Interviewer: A tryptophan beside a pair of cysteines marks this site on a TlpA family protein disulfide reductase from Odoribacteraceae.

The target is: MDRIFRERVKRQDYLEEYQHYRDENNRLAKGQPAVPFTFQDVDGKEVSLSDLKGKYVYIDVWATWCGPCKMEIPYLKKLEEKLHGRNIYFVSISCDEGKAGWLKFVKDEKLGGIQLNTGGDQSFMQAILCHGIPRFLLIDKDGNYINANMSRPSEPETLKILESLPGL

The starting 80-residue minibinder is: RYYSYYSLESQIDYMAEFSGDPELFYEEFDDVDEDDEDSIKEFKKNYLKNIGIDPDSPEAKAADETFDYLFDEMRRRRNQ

In silico complex, binder last:
Amino acid sequence: MDRIFRERVKRQDYLEEYQHYRDENNRLAKGQPAVPFTFQDVDGKEVSLSDLKGKYVYIDVWATWCGPCKMEIPYLKKLEEKLHGRNIYFVSISCDEGKAGWLKFVKDEKLGGIQLNTGGDQSFMQAILCHGIPRFLLIDKDGNYINANMSRPSEPETLKILESLPGL
Amino acid sequence: RYYSYYSLESQIDYMAEFSGDPELFYEEFDDVDEDDEDSIKEFKKNYLKNIGIDPDSPEAKAADETFDYLFDEMRRRRNQ
Repeated sequence: MDRIFRERVKRQDYLEEYQHYRDENNRLAKGQPAVPFTFQDVDGKEVSLSDLKGKYVYIDVWATWCGPCKMEIPYLKKLEEKLHGRNIYFVSISCDEGKAGWLKFVKDEKLGGIQLNTGGDQSFMQAILCHGIPRFLLIDKDGNYINANMSRPSEPETLKILESLPGL
Repeated sequence: RYYSYYSLESQIDYMAEFSGDPELFYEEFDDVDEDDEDSIKEFKKNYLKNIGIDPDSPEAKAADETFDYLFDEMRRRRNQ
């Protein structure tokens, strides 16, 4: 049965993934410098992580073909609206290989925040140990991780955490 | 790897976790006839009801599109 197979495989992979995550998590630990990036926005303008110093950064790693990622979009929009004008950037980094489909989706769905695309560069995904999307990260005003495996927009705790940040 | 970014299984697991009751999710999901539009519609309706999402909301639209993708992909794999 597909369910039984999925549970058995998930259990074994979880144990191995947990051990690898622990061993490598030191590079992504709270207080560590966040993995730098420079990606293009919808207008072709380069945006680097260093350009965002001075505010908190909530990062959403997604793709247009990712069903669960799209489930989070309405909740991300609610976070962006609730925290509008506060000391936080909302940055969405698409790992879509095709820019045209990504650009059309961003426009059609009126996505907010800073919308970036990796341009096919997989090194960022590897550097943050991204084993699946959607993935969320929270970075402080100095460019250091608060949580490299941050809660998703749809979790009620996410807003509570963000509202509690000093100087938000 | 067994948990790739893009695996069908990982995306189904995410939807189960999103539901807040993975055990119930899988009981209902495993009963779906992926070739029967009415079976799929009933599953989607129950999913939204179980987690309290307004069927006319943007959240419901996102869930609907997600499950359509997942069932399409399941059929695609079966037919390979």

How do they meet?

Designer: The binder's opening loop lies by target Trp65, while its first and fourth helices cover the target helix bearing Pro68 and Met71. All structures and outcomes here are computed predictions about the interface, not measurements.

Interviewer: What does Glu9→Arg do? That first-helix glutamate has no steady target contact.

Designer: The design ranks about the same, so the start stays. Arginine finds no lasting partner either, which probably explains why reversing the charge matters little.

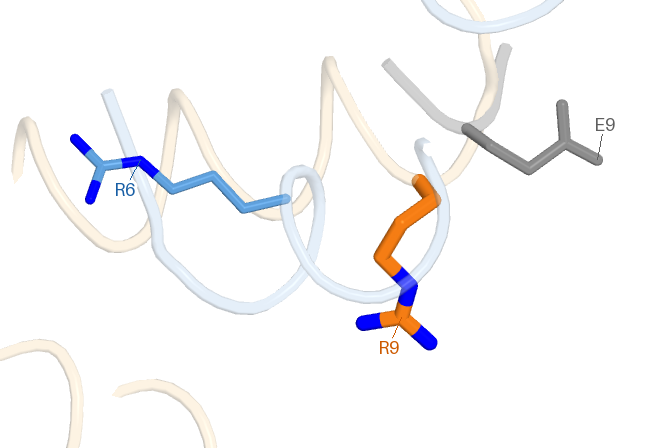
Glu9→Arg and target Arg6, with the old side chain gray, the new one orange and the target blue. Throughout, dashed lines are the polar contacts of just the one model drawn; the text goes by what most predictions agree on, which may be fewer bonds.

Interviewer: And Glu59→Asp, in the fourth helix? The glutamate touches target Pro74 and Tyr75 and forms a salt bridge with Lys78.

Designer: It ranks worse, and the binder cannot be placed reliably. Aspartate keeps the charge but is a carbon shorter, so it may lack the reach.

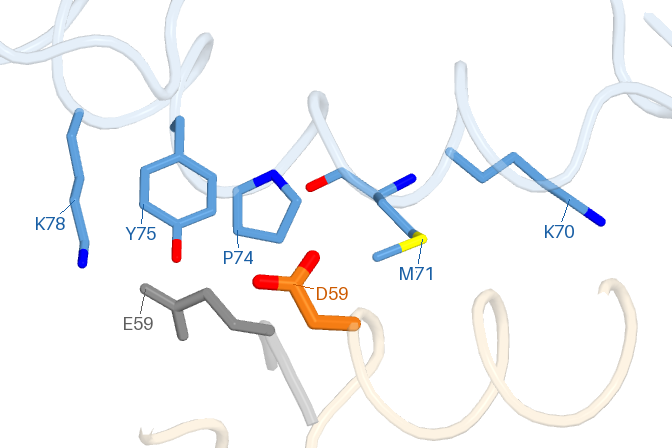
Glu59→Asp with target Pro74, Tyr75 and Lys78.

Interviewer: Next door, binder Pro58 rests on target Pro74. What about Pro58→Met?

Designer: That ranks better and becomes the best design so far. The pose shifts, and methionine reaches target Ile73 and Glu109 as well as Pro74. Its long, flexible side chain likely covers surface that proline cannot.

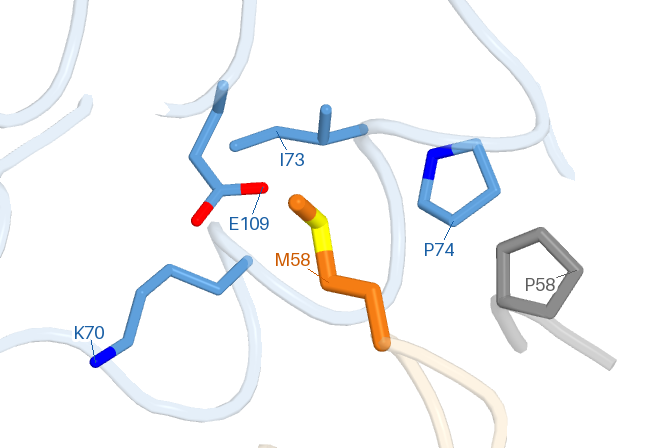
Pro58→Met with target Ile73, Pro74 and Glu109.

Interviewer: Tyr14→Lys replaces a first-helix ring that lies against target Pro68, Pro134 and Arg152 and hydrogen-bonds to Glu72. What happens?

Designer: The design ranks far worse and has no dependable pose. Lysine could in principle pair with target Glu72, but apparently cannot replace the broad ring and its hydroxyl.

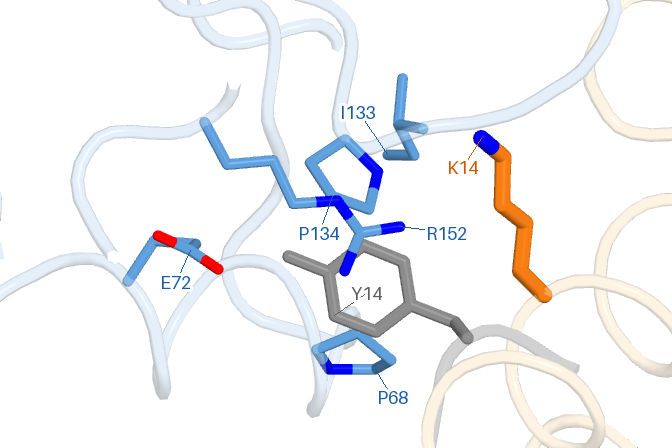
Tyr14→Lys with target Pro68, Glu72, Pro134 and Arg152.

Interviewer: How does Ala62→Pro fare, where the fourth helix meets target Lys70 and Met71?

Designer: It ranks worse. Proline keeps those contacts, but binder Met58 loses target Ile73 and Glu109. Lacking a backbone amide hydrogen, proline may distort the helix that positions the methionine.

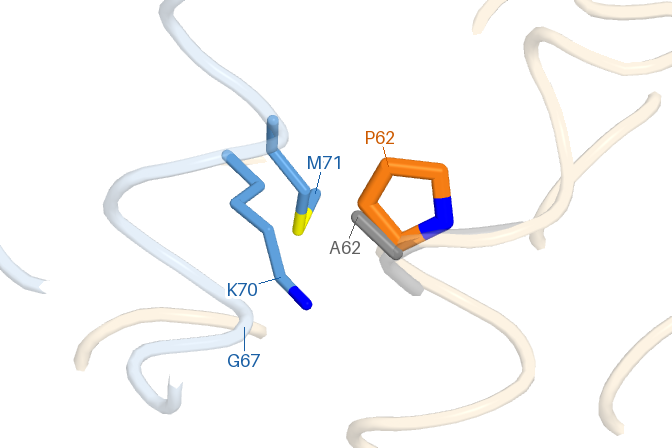
Ala62→Pro with target Gly67, Lys70 and Met71.

Interviewer: In the opening loop, Tyr3 touches target Gln126. What comes of Tyr3→Ile?

Designer: The ranking is essentially unchanged, and tyrosine stays. Isoleucine makes no steady contact, suggesting that the contact with Gln126 adds little.

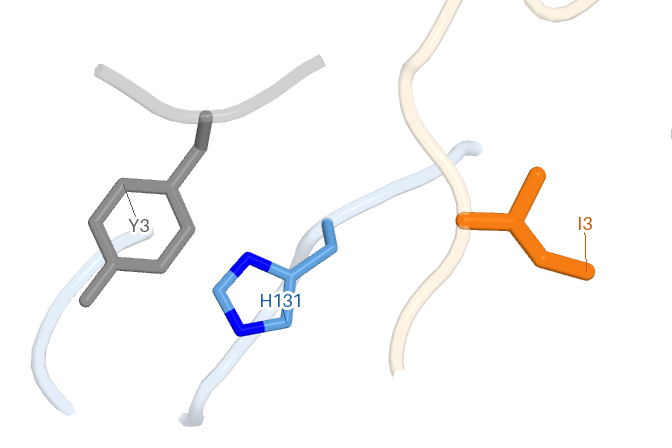
Tyr3→Ile with target His131, the old binder laid onto the new pose.

Interviewer: Take Glu59→Leu with Ala62→Gly. The glutamate now touches target Met71 and Pro74, and the alanine Lys70 and Met71.

Designer: Together they rank about level with the best design so far, and neither is kept. In a shifted pose, leucine meets target Met71 and Tyr75, while glycine only grazes the surface. Position 59 seems not to need a charge, though the mutations could offset each other.

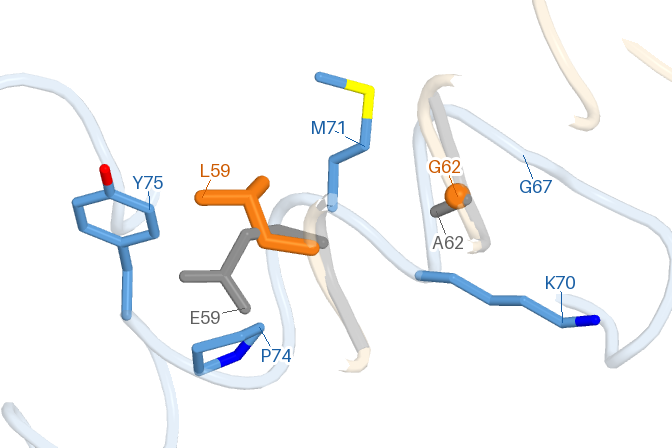
Glu59→Leu and Ala62→Gly with target Lys70, Met71 and Tyr75, the old binder laid onto the new pose.

Interviewer: What about Glu17→Met with Ala62→Leu? The first-helix glutamate just brushes target Arg152, and the alanine sits against Lys70 and Met71.

Designer: This pair ranks far worse, with no reliable placement. Leucine may be too bulky where the helices approach closely, but its effect cannot be separated from the methionine's.

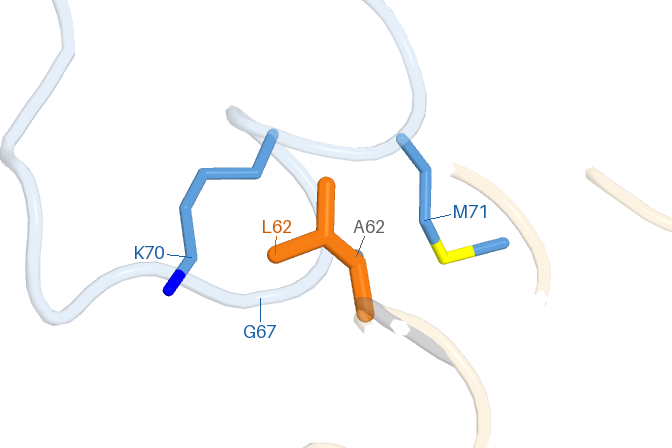
Ala62→Leu laid onto the earlier pose, with target Gly67, Lys70 and Met71.

Interviewer: And Tyr5→Glu with Met15→Ala? The loop tyrosine contacts target Met125 and Ile133, and the first-helix methionine contacts Met71.

Designer: The design ranks far worse, and its pose is uncertain. Both mutations take nonpolar bulk away from nonpolar partners, so either could be responsible.

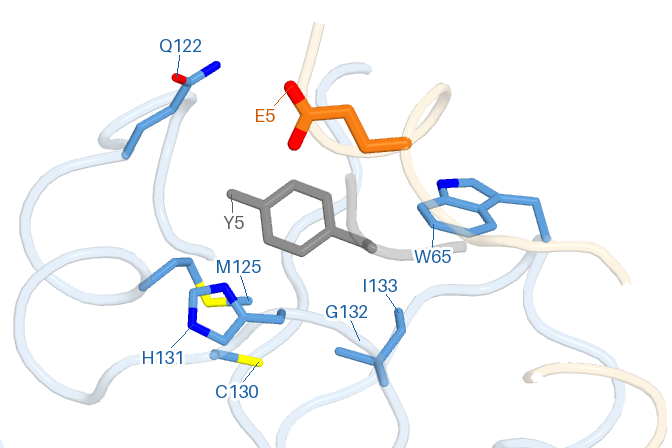
Tyr5→Glu laid onto the earlier pose, with target Trp65, Met125 and Ile133.

Interviewer: Suppose Met58→Glu comes with Glu59→Leu. The methionine covers target Ile73, Pro74 and Glu109, and the glutamate Met71 and Pro74.

Designer: That ranks far worse, and no convincing complex emerges. Since Leu59 is tolerated alongside Gly62, suspicion falls on binder Glu58, which would bring a negative charge near target Glu109.

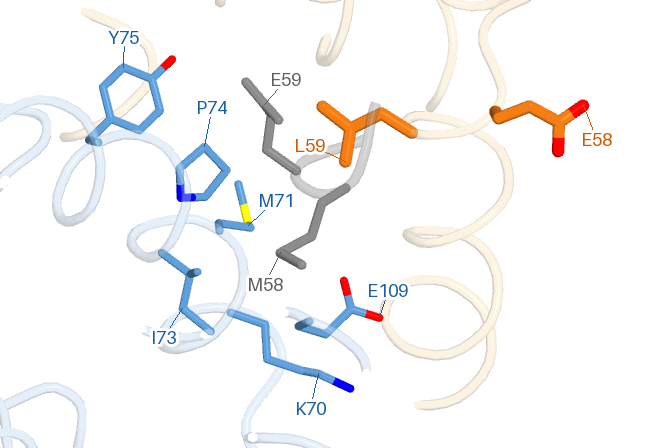
Met58→Glu and Glu59→Leu laid onto the earlier pose, with target Met71, Pro74 and Glu109.

Interviewer: What of Ala62→Gly with Glu65→Ile, both in the fourth helix? The alanine touches target Lys70 and Met71, and the glutamate forms a salt bridge with Lys70.

Designer: It ranks far better, and both mutations join Met58 in the best design so far. Isoleucine lies against target Gly67 and Lys70, glycine skims that same helix, and binder Tyr14 gains a hydrogen bond to the backbone of target Pro68. Snug nonpolar packing may be worth more than an exposed salt bridge. Glycine brings no gain when paired with Leu59, which hints at isoleucine or the combination, but neither mutation appears alone.

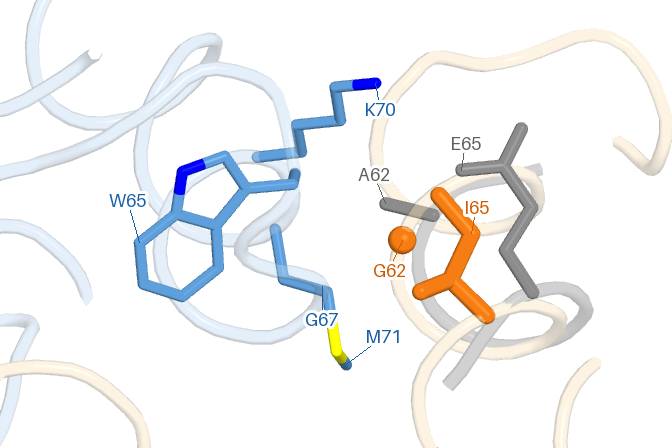
Ala62→Gly and Glu65→Ile with target Trp65, Gly67, Lys70 and Met71.

Interviewer: Back in the loop, Tyr6 rests on target Gly132. How does Tyr6→Phe compare?

Designer: It ranks worse. Phenylalanine keeps that contact and adds target Pro68, but binder Tyr3 loses target Cys130, and binder Ser4 loses target Trp65. The hydroxyl may help set the loop's shape, though the contacts do not show how.

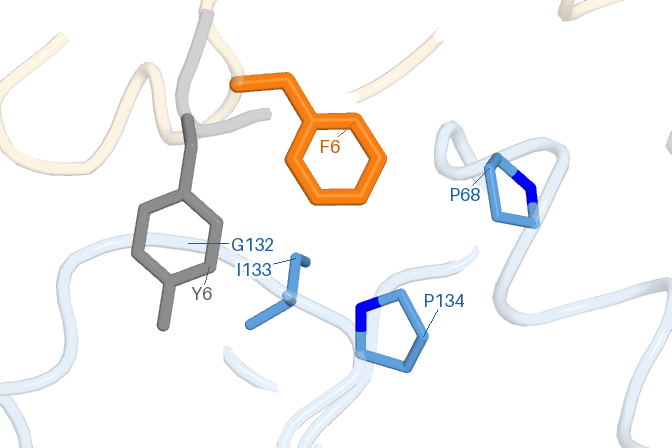
Tyr6→Phe with target Pro68 and Gly132, the old binder laid onto the new pose.

Interviewer: Consider Tyr14→Ile with Glu59→Asp. The tyrosine now hydrogen-bonds to target Pro68 and Glu72 and touches Met71 and Arg152, while the glutamate lies on Pro74 and Tyr75.

Designer: The result ranks far worse, without a trustworthy pose. Isoleucine's side chain cannot make those hydrogen bonds, and aspartate already ranks worse alone, so both plausibly contribute.

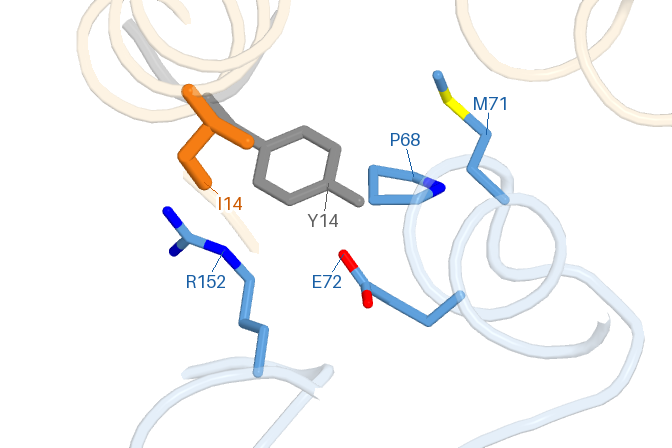
Tyr14→Ile laid onto the earlier pose, with target Pro68, Met71, Glu72 and Arg152.

Interviewer: And Tyr3→Ala with Tyr5→Phe? Here Tyr3 sits against target Met125 and Cys130, while Tyr5 only brushes target Trp65 and the stretch from His131 to Ile133.

Designer: They rank far worse. The pose shifts, and phenylalanine settles onto the residues its predecessor brushed, but alanine scarcely reaches target Trp65 and binder Ser4 loses it. Removing the ring at position 3 may cost more now that it has different partners, though the phenylalanine could share the blame.

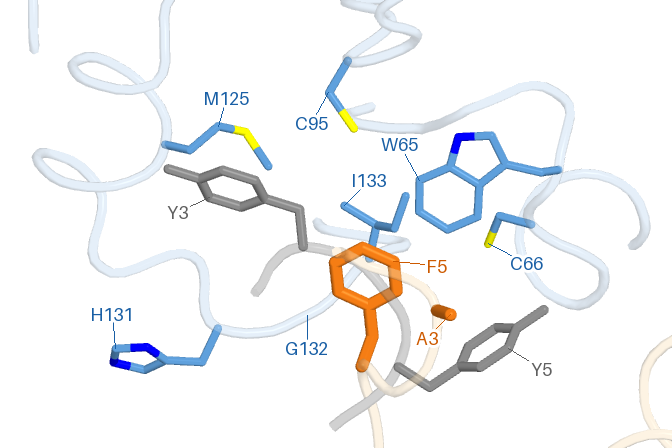
Tyr3→Ala and Tyr5→Phe with target Trp65, Met125, His131 and Ile133.

Interviewer: What about Tyr3→Phe with Tyr14→Glu? That changes the ring on target Met125 and Cys130 and the ring hydrogen-bonded to Pro68 and Glu72.

Designer: This design ranks far worse and cannot be placed with confidence. Phenylalanine preserves a ring, so the likelier cause is glutamate, which removes one and would face the like charge of target Glu72.

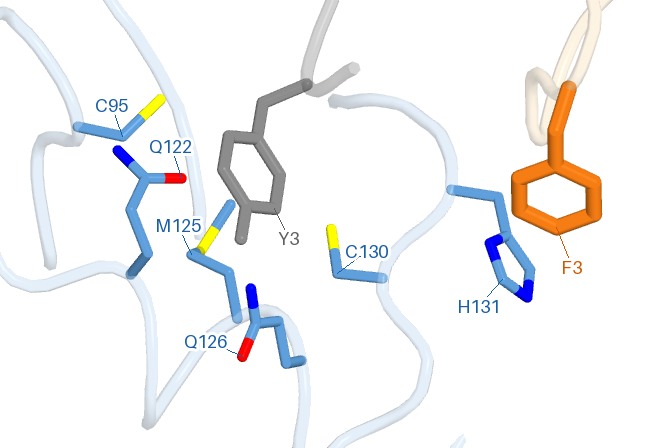
Tyr3→Phe laid onto the earlier pose, with target Met125, Gln126 and Cys130.

Interviewer: How about Tyr2→Trp with Tyr14→Glu? The loop's Tyr2 grazes target Cys130, and Tyr14 has those same hydrogen bonds.

Designer: Again it ranks far worse, with the pose unresolved. The shared glutamate is the natural suspect, so this says little about tryptophan itself.

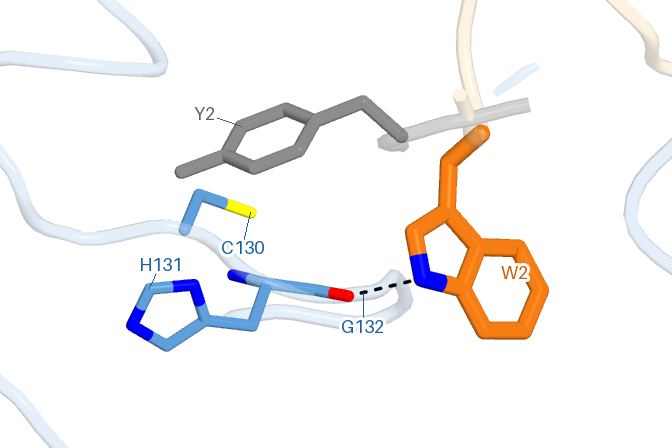
Tyr2→Trp with target Cys130, His131 and Gly132.

Interviewer: And Tyr2→Lys with Ala63→Gln? The tyrosine lightly touches target Cys130, and the fourth-helix alanine rests on Met71.

Designer: The pair ranks far worse, leaving no clear binding arrangement. Glutamine may crowd target Met71 with a larger, polar group, although an effect of lysine cannot be excluded.

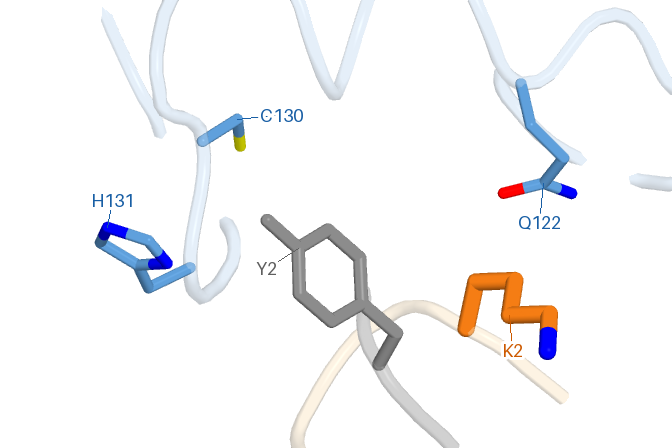
Tyr2→Lys with target Gln122, Cys130 and His131.

Interviewer: What does Gly62→Phe do? The glycine skims target Gly67, Pro68, Lys70 and Met71.

Designer: It ranks far worse. The ring reaches target Lys70, Ile73, Pro74, Phe105 and Glu109, but the pose shifts. Binder Met58 loses target Lys70 and Phe105, and binder Tyr14 loses its hydrogen bond to the Pro68 backbone. The ring seems to compete for the methionine's patch and disturb the fit elsewhere.

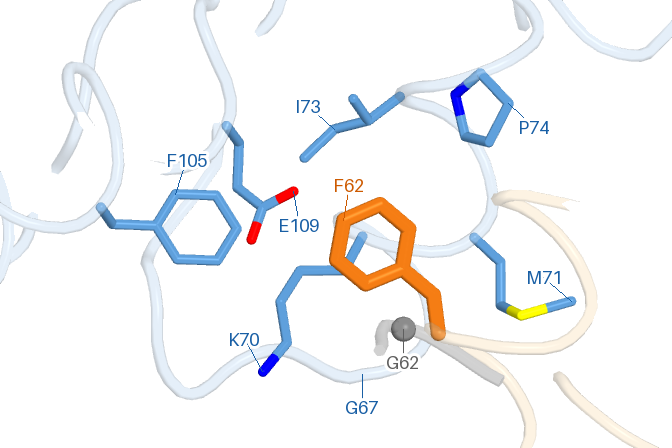
Gly62→Phe with target Lys70, Ile73, Pro74, Phe105 and Glu109.

Interviewer: Which design is best overall?

Designer: The one carrying Pro58→Met, Ala62→Gly and Glu65→Ile. It ranks far better than the start, and its interface is predicted with confidence.

Its sequence is: RYYSYYSLESQIDYMAEFSGDPELFYEEFDDVDEDDEDSIKEFKKNYLKNIGIDPDSMEAKGADITFDYLFDEMRRRRNQ

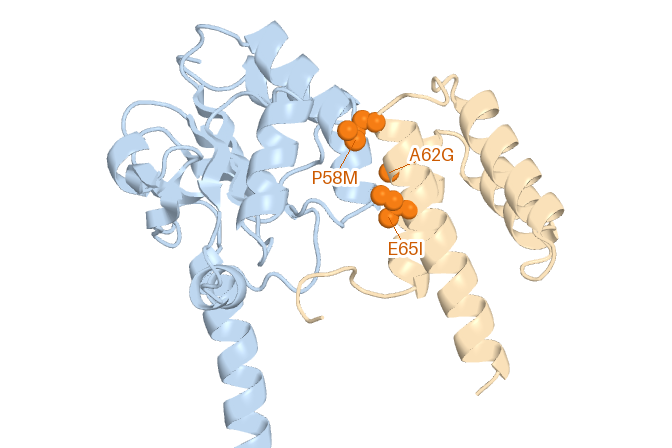
The final complex, target pale blue and binder pale orange, with side chains that differ from the start as orange spheres.

Interviewer: So what does this target want from a binder?

Designer: The predictions favor tyrosine at binder position 14, hydrogen-bonded to target Glu72 and the Pro68 backbone. Binder Met15, Phe18 and Ala63 surround target Met71 with nonpolar groups, though their separate contributions are unknown. Along the fourth helix, the favored arrangement is methionine at 58, reaching target Pro74 and Phe105, and glycine at 62 paired with isoleucine at 65, which covers target Gly67 and Lys70. In the loop, tyrosine is preferred to phenylalanine at 6, and a ring at 3 may help.

The predictions disfavor replacing Tyr14, shortening Glu59 to aspartate, and putting proline or a bulky side chain at 62. They probably also disfavor acidic residues facing target Glu72 or Glu109. Extra contacts at one position appear to help only when the rest of the interface can still fit.